Mutating a nanobody against ribosomal protein eL30

The target was eL30, a protein of the large ribosomal subunit, from a Thermoproteota archaeon. The site took in two helical stretches, the loop and strand following the second, and a patch near the C-terminus.

Target sequence: MVDLAKELPLLFKTGKVVYGYKEVINVLYHGKVNGVIIASKIPKEIFDKLTYYCKLSNVPYYIFDGSSAELGKLCGKNFVISSIAILNAGESSILDLFKNE

Starting nanobody: QVQLVESGGGSVQAGGSLRLSCAASGSNTNFDVTGWYRQAPGKQRELVAAILDTGVTKYADFVKGRFTISRDNAKNTVYLQMNSLKPEDTAVYYCKANRFSPRNYVPEYTYWGQGTQVTVSS

Computed backbone of the complex, before any changes:
């Protein structure tokens, strides 16, 4: 079990991330991504494209049960975040989201 | 068990064309993603193209419109049409397929073919 309220701020402080729908798609297509977090309450077209590019790039993804506003708040931001590409976890345990149980 | 068998490789002159096939057989061949990778001597294996079960595709930047990946679900086969071939395309081409776990969306059950040689002469 991963505590997002603890791990997301630590990820942003000590790790390397890309956020924003277009920016995440671009890094999935051209770069190396260790995992993606996707807010569930976003337009279907955007959600589908994010998951399609994760699969095309063989990148695990996690569906956050909440809005982009809620995800942004958990990251300590005053703006919405629909998706987060994790390039480096830093000191966080965020990549434990992608382990089998 | 799942088995991936590549075919269609061979030798061609620069500017020529080849069509690679990756036939999947065995139990449970419902892959989320299938892709073509290549490895030249002394180089690391690199993605060439990938296709989802939904038909969405991705190509490496070096392809530059020369190759087309496609699938025929009735034959459980994925194709790579390679046009305008260059000597630098010379490599062993491998088919890879895998599924994503329905519980946590992690890539699982990765299978590789044995590879097929493509040689492009100047």
């Amino acid at each position: 079990m991963v505590d997002l309220a603890k791990e997301l701020p630590l990820l942003f402080k000590t790790g390397k991330v890309v956020y924003g729908y277009k920016e995440v798609i671009n890094v999935l297509y051209h770069g190396k991504v260790n995992g993606v977090i996707i807010a569930s309450k976003i337009p279907k077209e955007i959600f589908d494209k994010l998951t399609y590019y994760c699969k095309l790039s063989n990148v695990p993804y996690y569906i956050f049960d909440g809005s982009s506003a809620e995800l942004g708040k958990l990251c300590g931001k005053n703006f919405v975040i629909s998706s987060i590409a994790i390039l480096n976890a830093g000191e966080s345990s965020i990549l434990d989201l992608f382990k089998n149980e | 068990q799942v088995q991936l068998v590549e075919s269609g490789g061979g030798s061609v002159q620069a500017g020529g064309s080849l069509r690679l096939s990756c036939a999947a057989s065995g139990s449970n061949t419902n892959f989320d993603v299938t892709g073509w990778y290549r490895q030249a001597p002394g180089k690391q294996r690199e993605l060439v193209a990938a296709i989802l079960d939904t038909g969405v595709t991705k190509y490496a930047d070096f392809v530059k419109g020369r190759f087309t990946i496609s699938r025929d679900n009735a034959k459980n086969t994925v194709y790579l049409q390679m046009n305008s071939l260059k000597p630098e395309d010379t490599a062993v081409y491998y088919c890879k397929a895998n599924r994503f776990s329905p519980r946590n969306y992690v890539p699982e059950y990765t299978y590789w073919g044995q590879g097929t040689q493509v040689t492009v002469s100047s």

Numbering runs sequentially along each chain, not by an antibody scheme. All structures and outcomes here were computed, and no affinity was measured.

In the starting model, the nanobody's CDR2 lay against the target's helical residues Leu28, Tyr29, Tyr52, Lys55, Leu56 and Ser57, and CDR1 also reached Lys55. CDR3 covered the target's Asn58–Pro60 loop, strand residues Tyr61 and Ile63, and Phe98–Asn100. Mutations are always in the binder, and each mutant was compared with the parent sequence, meaning the best design up to that point.

The first mutant combined D32Y in CDR1 with Y105I in CDR3. Binder Asp32 formed a salt bridge with target Lys55, while binder Tyr105 packed against target Tyr61 and Ile63 and shared a backbone hydrogen bond with Tyr61. Predicted affinity decreased sharply, and no reliable pose emerged. Losing the charge pair, the aromatic surface or both could have been responsible.

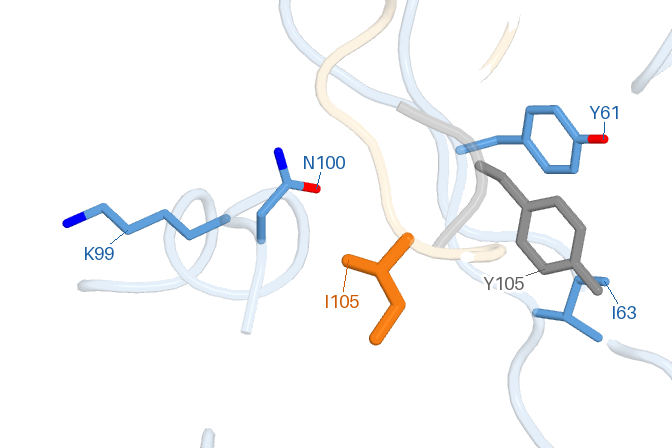
Y105I overlaid on the parent's pose near target Tyr61, Ile63, Lys99 and Asn100, with the old side chain gray, the new one orange and target residues blue. Here and below, any dashes link polar atoms that lie close in one sampled model; the text follows the consensus of the predictions, so the two can differ.

T54I in CDR2 came with Y109D in CDR3. Binder Thr54 only grazed target Tyr52, and binder Tyr109 had no steady contact. The mutant ranked far worse and could not be placed with confidence, a result those sparse contacts did not explain.

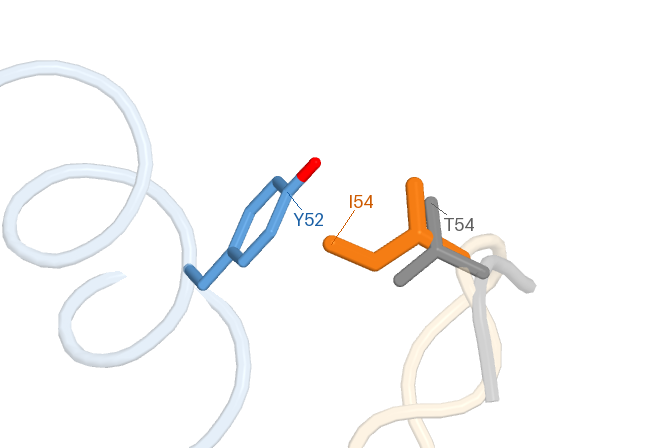
T54I overlaid on the parent's pose beside target Tyr52.

Next were F100W and T110D, both in CDR3. Binder Phe100 lay against target Lys55, Asn58, Val59 and Tyr61, whereas binder Thr110 made no lasting contact. The ranking was essentially unchanged, so the parent stayed. Tryptophan additionally reached target Cys54 and Pro60, but binder Asp32 lost its salt bridge, Asn104 its hydrogen bond to the target's Lys99 backbone, and Pro107 its packing on target Asn58. The gains and losses may have cancelled.

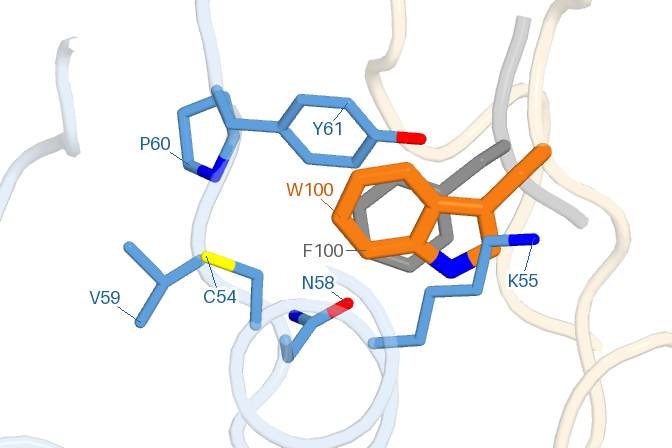
F100W among target Cys54, Lys55, Asn58, Val59, Pro60 and Tyr61.

F100W was then paired with L52I in CDR2, where the binder's leucine packed against target Tyr52, Lys55 and Leu56. This mutant ranked worse. Isoleucine kept the same partners and tryptophan again spread further, but hydrogen bonds from binder Asn98 to target Asn58 and from binder Asn104 to target Lys99 disappeared. The larger ring may have unsettled CDR3, or isoleucine's branching may have fitted less well.

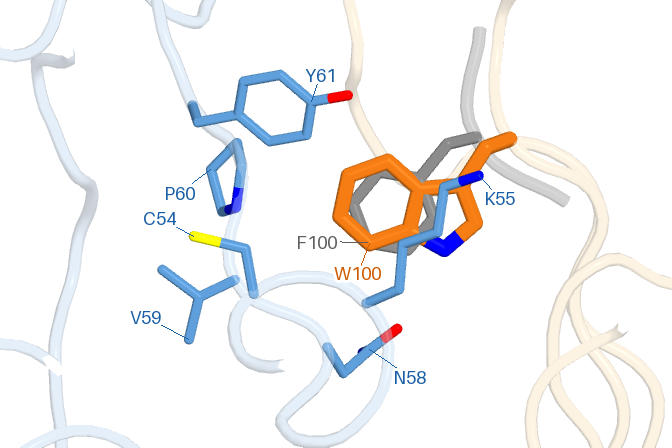
F100W with target Cys54, Lys55, Asn58–Pro60 and Tyr61.

V56M changed a single CDR2 residue, a valine resting on target Tyr52 and Leu56. Predicted affinity increased, and the mutant became the parent sequence. Methionine kept both contacts and added target Tyr53. Its longer, flexible, nonpolar side chain probably covered a part of the helix face that valine was too short to reach.

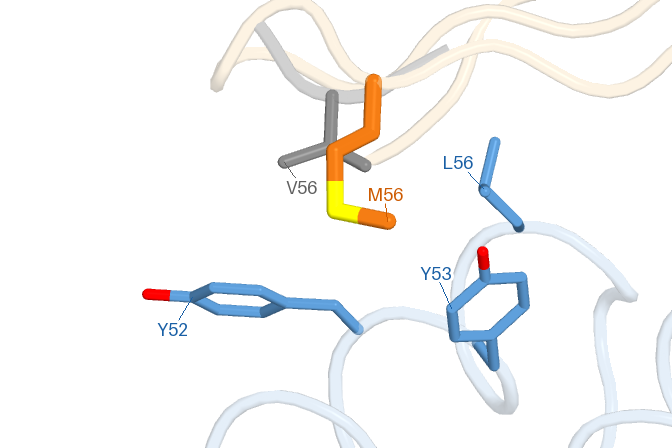
V56M against target Tyr52, Tyr53 and Leu56.

K58V in CDR2 was combined with V106M in CDR3. Binder Lys58 hydrogen-bonded to the target's Leu28 backbone and Ser57 while packing along Tyr29 and Leu56, and binder Val106 sat on target Pro60 and Phe98. The pair was computed to be strongly unfavorable, leaving no dependable pose. Valine has neither lysine's reach nor its amino group, though crowding by the methionine could also have contributed.

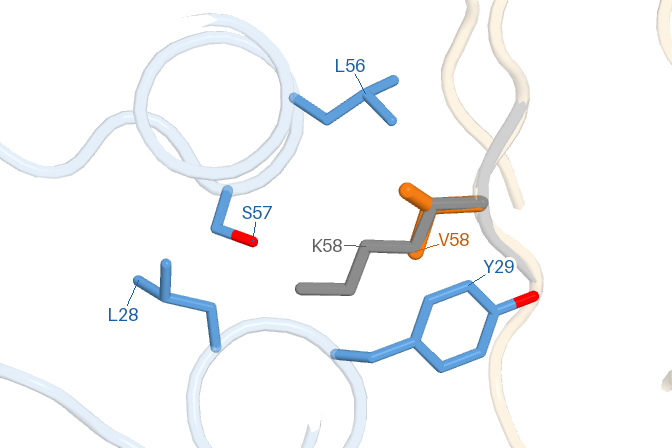
K58V overlaid on the parent's pose near target Leu28, Tyr29, Leu56 and Ser57.

N104S and P107S put two serines into CDR3. In this parent, binder Asn104 just brushed target Tyr61 and Asn100, and binder Pro107 packed against target Asn58 and Pro60. The mutant ranked far worse, with its placement uncertain. Proline both restrains a loop and offers a nonpolar surface, so its removal was a plausible cause, although it was not tested alone.

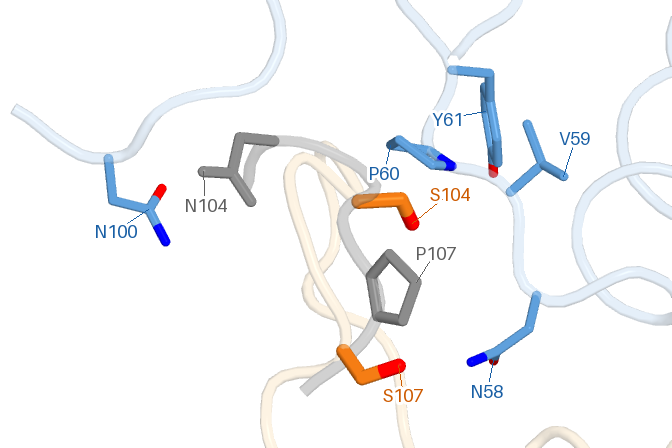
N104S and P107S overlaid on the parent's pose near target Asn58–Tyr61 and Asn100.

M56I and K58R both fell in CDR2, replacing the methionine on target Tyr52, Tyr53 and Leu56 and the lysine bonded to target Leu28 and Ser57. Together they were expected to hurt considerably. Isoleucine retained only Tyr52. Arginine kept lysine's packing and the Ser57 bond, but its backbone partner became target Tyr29. The lost coverage of the helix seemed a likely cost, and keeping a positive charge at binder position 58 was not enough to rescue the pair.

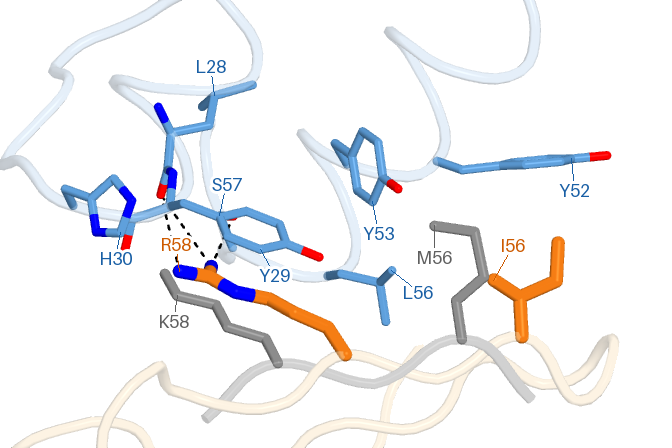
K58R and M56I with target Leu28, Tyr29, His30, Tyr52, Tyr53, Leu56 and Ser57.

D32L and K58L exchanged two charged binder residues for leucine: the aspartate paired with target Lys55 and the lysine bridging target Leu28 and Ser57. Predicted affinity decreased steeply, and the model found no convincing arrangement. Leucine can pack, but its side chain forms neither salt bridges nor hydrogen bonds, which presumably mattered at one or both positions.

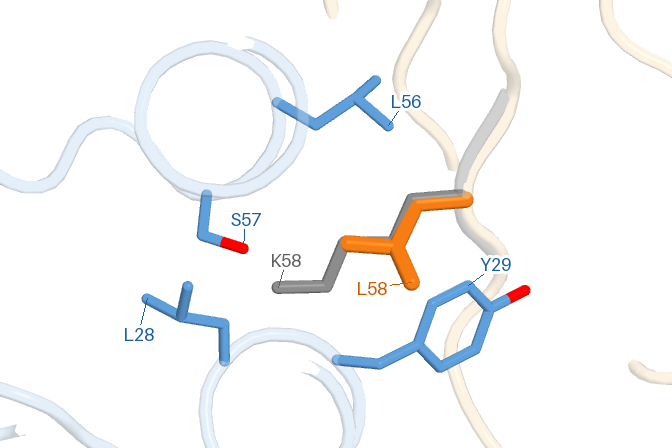
K58L overlaid on the parent's pose among target Leu28, Tyr29, Leu56 and Ser57.

T54S was tried with F100W, altering the binder's light touch on target Tyr52 and its ring against target Lys55, Asn58, Val59 and Tyr61. The combination was computed to be unfavorable. Serine made no steady contact, tryptophan added target Cys54, and binder Asn98 lost its bond to target Asn58. Tryptophan had now widened the contact in each background without improving the ranking, suggesting that phenylalanine was already large enough.

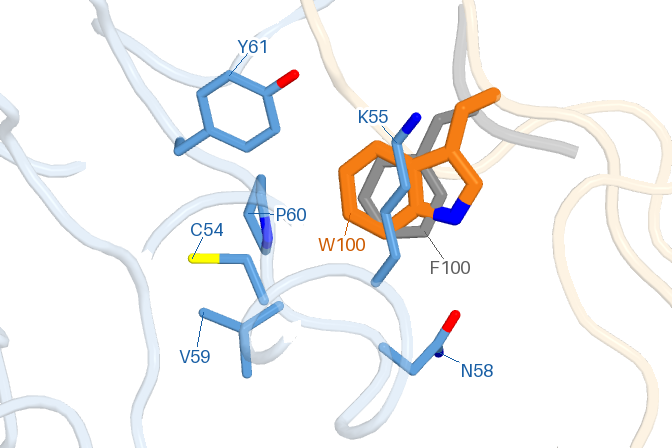
F100W beside target Cys54, Lys55, Asn58, Val59, Pro60 and Tyr61.

Another mutant joined T54I to N98V in CDR3. Binder Thr54 skimmed target Tyr52, and binder Asn98 hydrogen-bonded to target Asn58. It ranked better, and both mutations were carried forward. Isoleucine packed against Tyr52, while valine scarcely touched Asn58. Elsewhere, binder Asp32 and Val33 gained packing on target Lys55, and binder Tyr37 formed a hydrogen bond to Asn58. A nonpolar partner probably suited the tyrosine ring, but the credit could not be divided, and T54I had fared badly in different company.

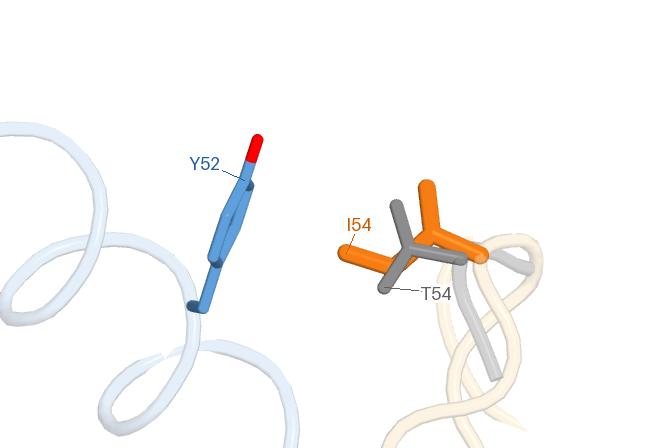
T54I next to target Tyr52.

V106I and P107Y enlarged adjacent CDR3 residues, both of which packed against target Pro60, with the valine also on target Phe98. The changes were expected to hurt badly, and no trustworthy pose was obtained. There may have been little room for extra bulk, or the loop may have depended on proline for its shape.

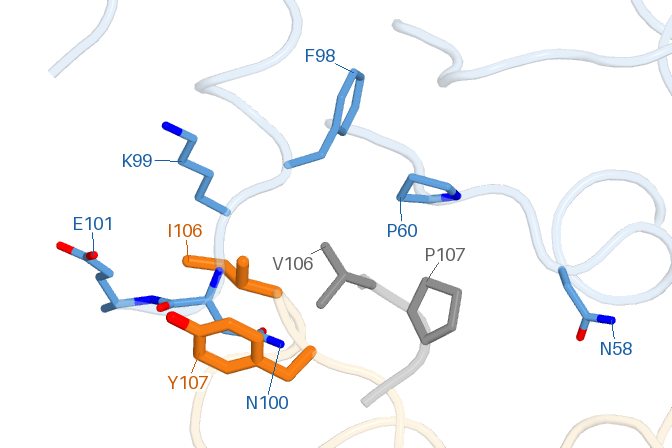
V106I and P107Y overlaid on the parent's pose near target Asn58, Pro60 and Phe98–Glu101.

F100I was coupled with N104G. Binder Phe100 still lay across target Lys55, Asn58, Val59 and Tyr61, and in this parent binder Asn104 hydrogen-bonded to the target's Lys99 backbone and Asn100. Predicted affinity decreased greatly, with no well-defined complex. Isoleucine lacks the flat ring, and glycine removes a polar side chain while loosening the backbone, so either could have weakened CDR3's hold.

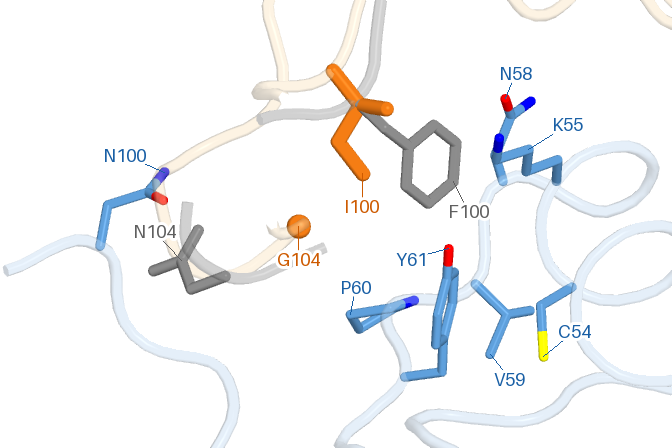
F100I and N104G overlaid on the parent's pose near target Cys54, Lys55, Asn58–Tyr61 and Asn100.

D32S came with Y59L in CDR2. Binder Asp32 both packed against and charge-paired with target Lys55, and binder Tyr59 bonded through its backbone to target Tyr29. This mutant ranked far worse and gave no credible pose. Leucine could in principle keep a backbone bond, whereas serine cannot make a salt bridge, which made the lost charge the likelier explanation.

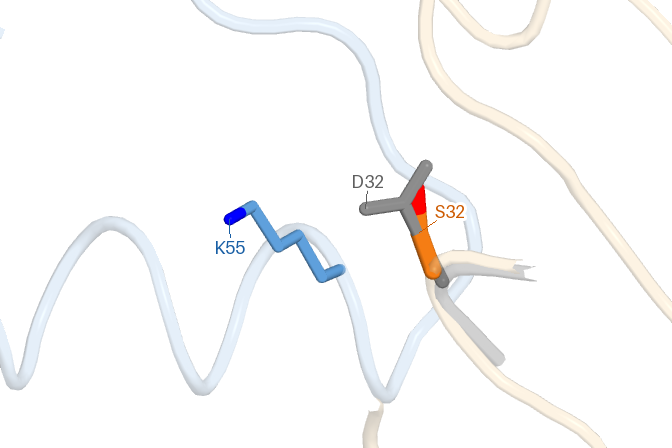
D32S beside target Lys55.

D53N and Y59N placed two asparagines in CDR2. Binder Asp53 had no stable contact, and binder Tyr59 had its backbone bond to target Tyr29. The pair was computed to be favorable and entered the parent sequence. Binder Asn53 still made no steady contact, and Asn59 preserved the backbone bond, which evidently did not require a tyrosine. The contacts did not account for the gain.

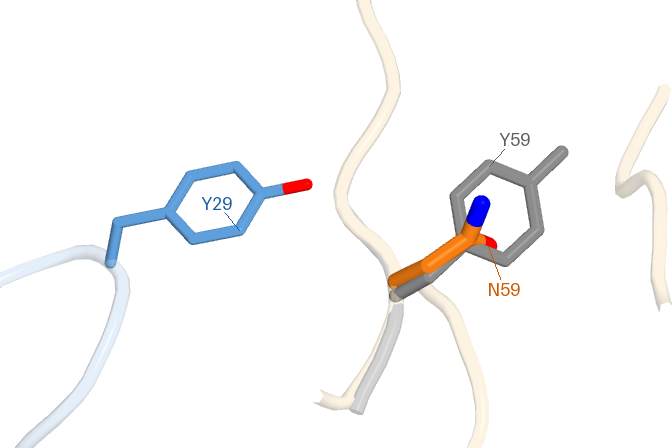
Y59N next to target Tyr29.

D32S returned alongside F100L, changing two binder residues that met target Lys55, the phenylalanine also touching target Asn58, Val59 and Tyr61. Predicted affinity decreased heavily, and the binder's position was unresolved. As with earlier mutants lacking the aspartate or an aromatic ring at these positions, the loss of charge, flat packing surface or both may have been to blame.

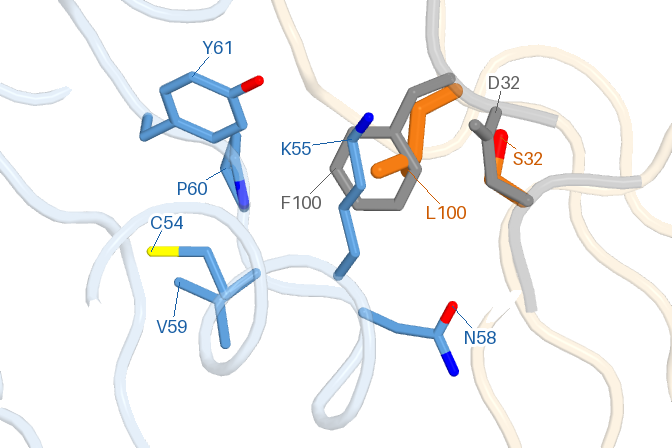
F100L and D32S overlaid on the parent's pose near target Cys54, Lys55 and Asn58–Tyr61.

K58E was made together with V98H. Binder Lys58 now bonded to the backbones of target Leu28 and Tyr29 and to Ser57, and packed along Tyr29 and Leu56, while binder Val98 lightly touched target Asn58. The mutant was computed to be highly unfavorable. The interface rearranged: glutamate bonded to target Tyr52 and packed on Tyr53 and Leu56, and histidine bonded to the target's Lys55 backbone and packed on Asn58. Binder Thr57 and Thr110 gained hydrogen bonds, but binder Asp32 lost its hold on Lys55 and Tyr37 its bond to Asn58. A carboxylate cannot donate hydrogen bonds to backbone carbonyls as lysine does, which may have driven the shift.

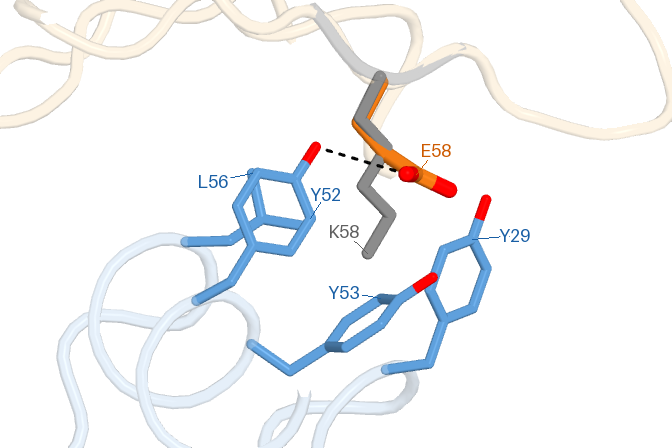
K58E with target Tyr29, Tyr52, Tyr53 and Leu56, the parent binder overlaid on the new pose.

I54F and Y105V added a ring in CDR2 and removed one from CDR3. Binder Ile54 packed against target Tyr52, and binder Tyr105 lay on target Tyr61 and Ile63, with its backbone bond to Tyr61. The mutant ranked much worse and had no reliable pose. As with Y105I, a smaller branched residue may have covered the strand poorly, though the phenylalanine might also have been too bulky.

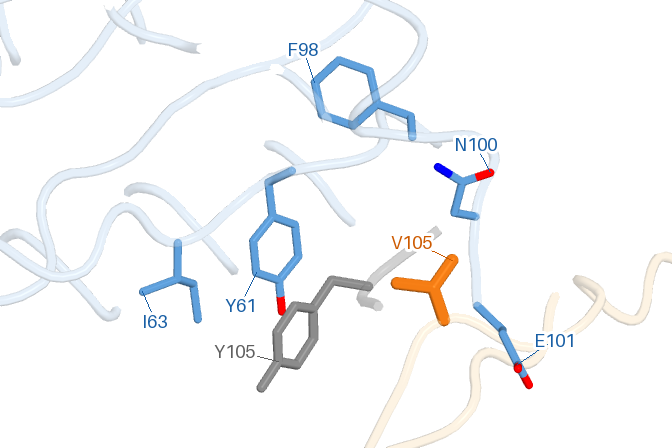
Y105V overlaid on the parent's pose near target Tyr61, Ile63, Phe98, Asn100 and Glu101.

E108R and Y109D changed neighboring CDR3 residues, neither in steady contact with the target. They were expected to help, and both were kept. The new residues also made no lasting contact, and binder Tyr37 lost its bond to target Asn58, so the interface offered no explanation. An effect on loop shape or charge was possible. Like T54I, Y109D had thus appeared in both a much worse mutant and a better one.

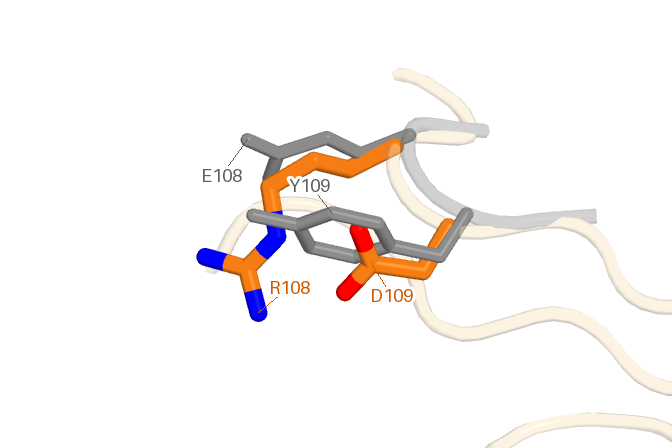
E108R and Y109D, with no target residue close enough to be drawn.

That mutant was the best design overall. It carried D53N, T54I, V56M, Y59N, N98V, E108R and Y109D, ranked far better than the start and had a confidently predicted interface, in which binder framework residue Asp61 also packed against and hydrogen-bonded to target His30.

Final nanobody: QVQLVESGGGSVQAGGSLRLSCAASGSNTNFDVTGWYRQAPGKQRELVAAILNIGMTKNADFVKGRFTISRDNAKNTVYLQMNSLKPEDTAVYYCKAVRFSPRNYVPRDTYWGQGTQVTVSS

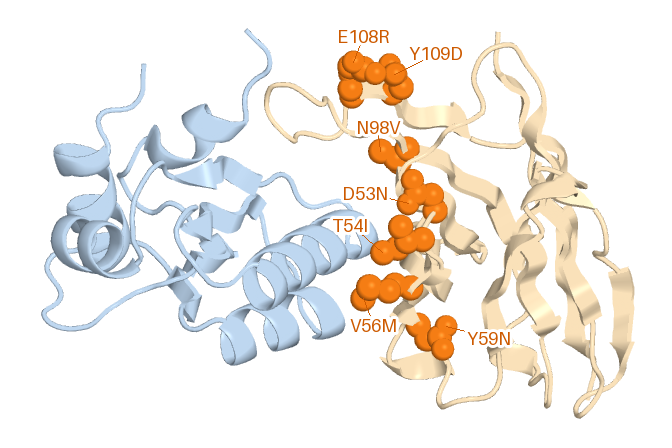
The final complex, with the target pale blue, the binder pale orange and side chains that differ from the start as orange spheres.

The predictions favored nonpolar coverage of the target's Tyr52, Tyr53 and Leu56 helix face by binder Leu52, Ile54 and especially the long, flexible Met56, the only substitution tested alone. On either side they favored a particular charged residue: binder Asp32 against target Lys55, and binder Lys58 reaching the target's Leu28 backbone and Ser57. Binder position 59 contributed through its backbone and accepted asparagine.

In CDR3, the models favored aromatic rings at binder Phe100, over the target's Lys55–Tyr61 stretch, and Tyr105, on the target's strand. They also favored keeping compact Val106 and Pro107 against target Pro60, and polar Asn104 near target Asn100. Most of this evidence came from paired mutations, so the individual assignments remained inferences. With that caveat, the predictions argued against neutralizing binder Asp32, replacing Lys58 even with arginine, trading either CDR3 ring for an aliphatic side chain, or disturbing Val106 and Pro107, and they gave no reason to enlarge Phe100 to tryptophan.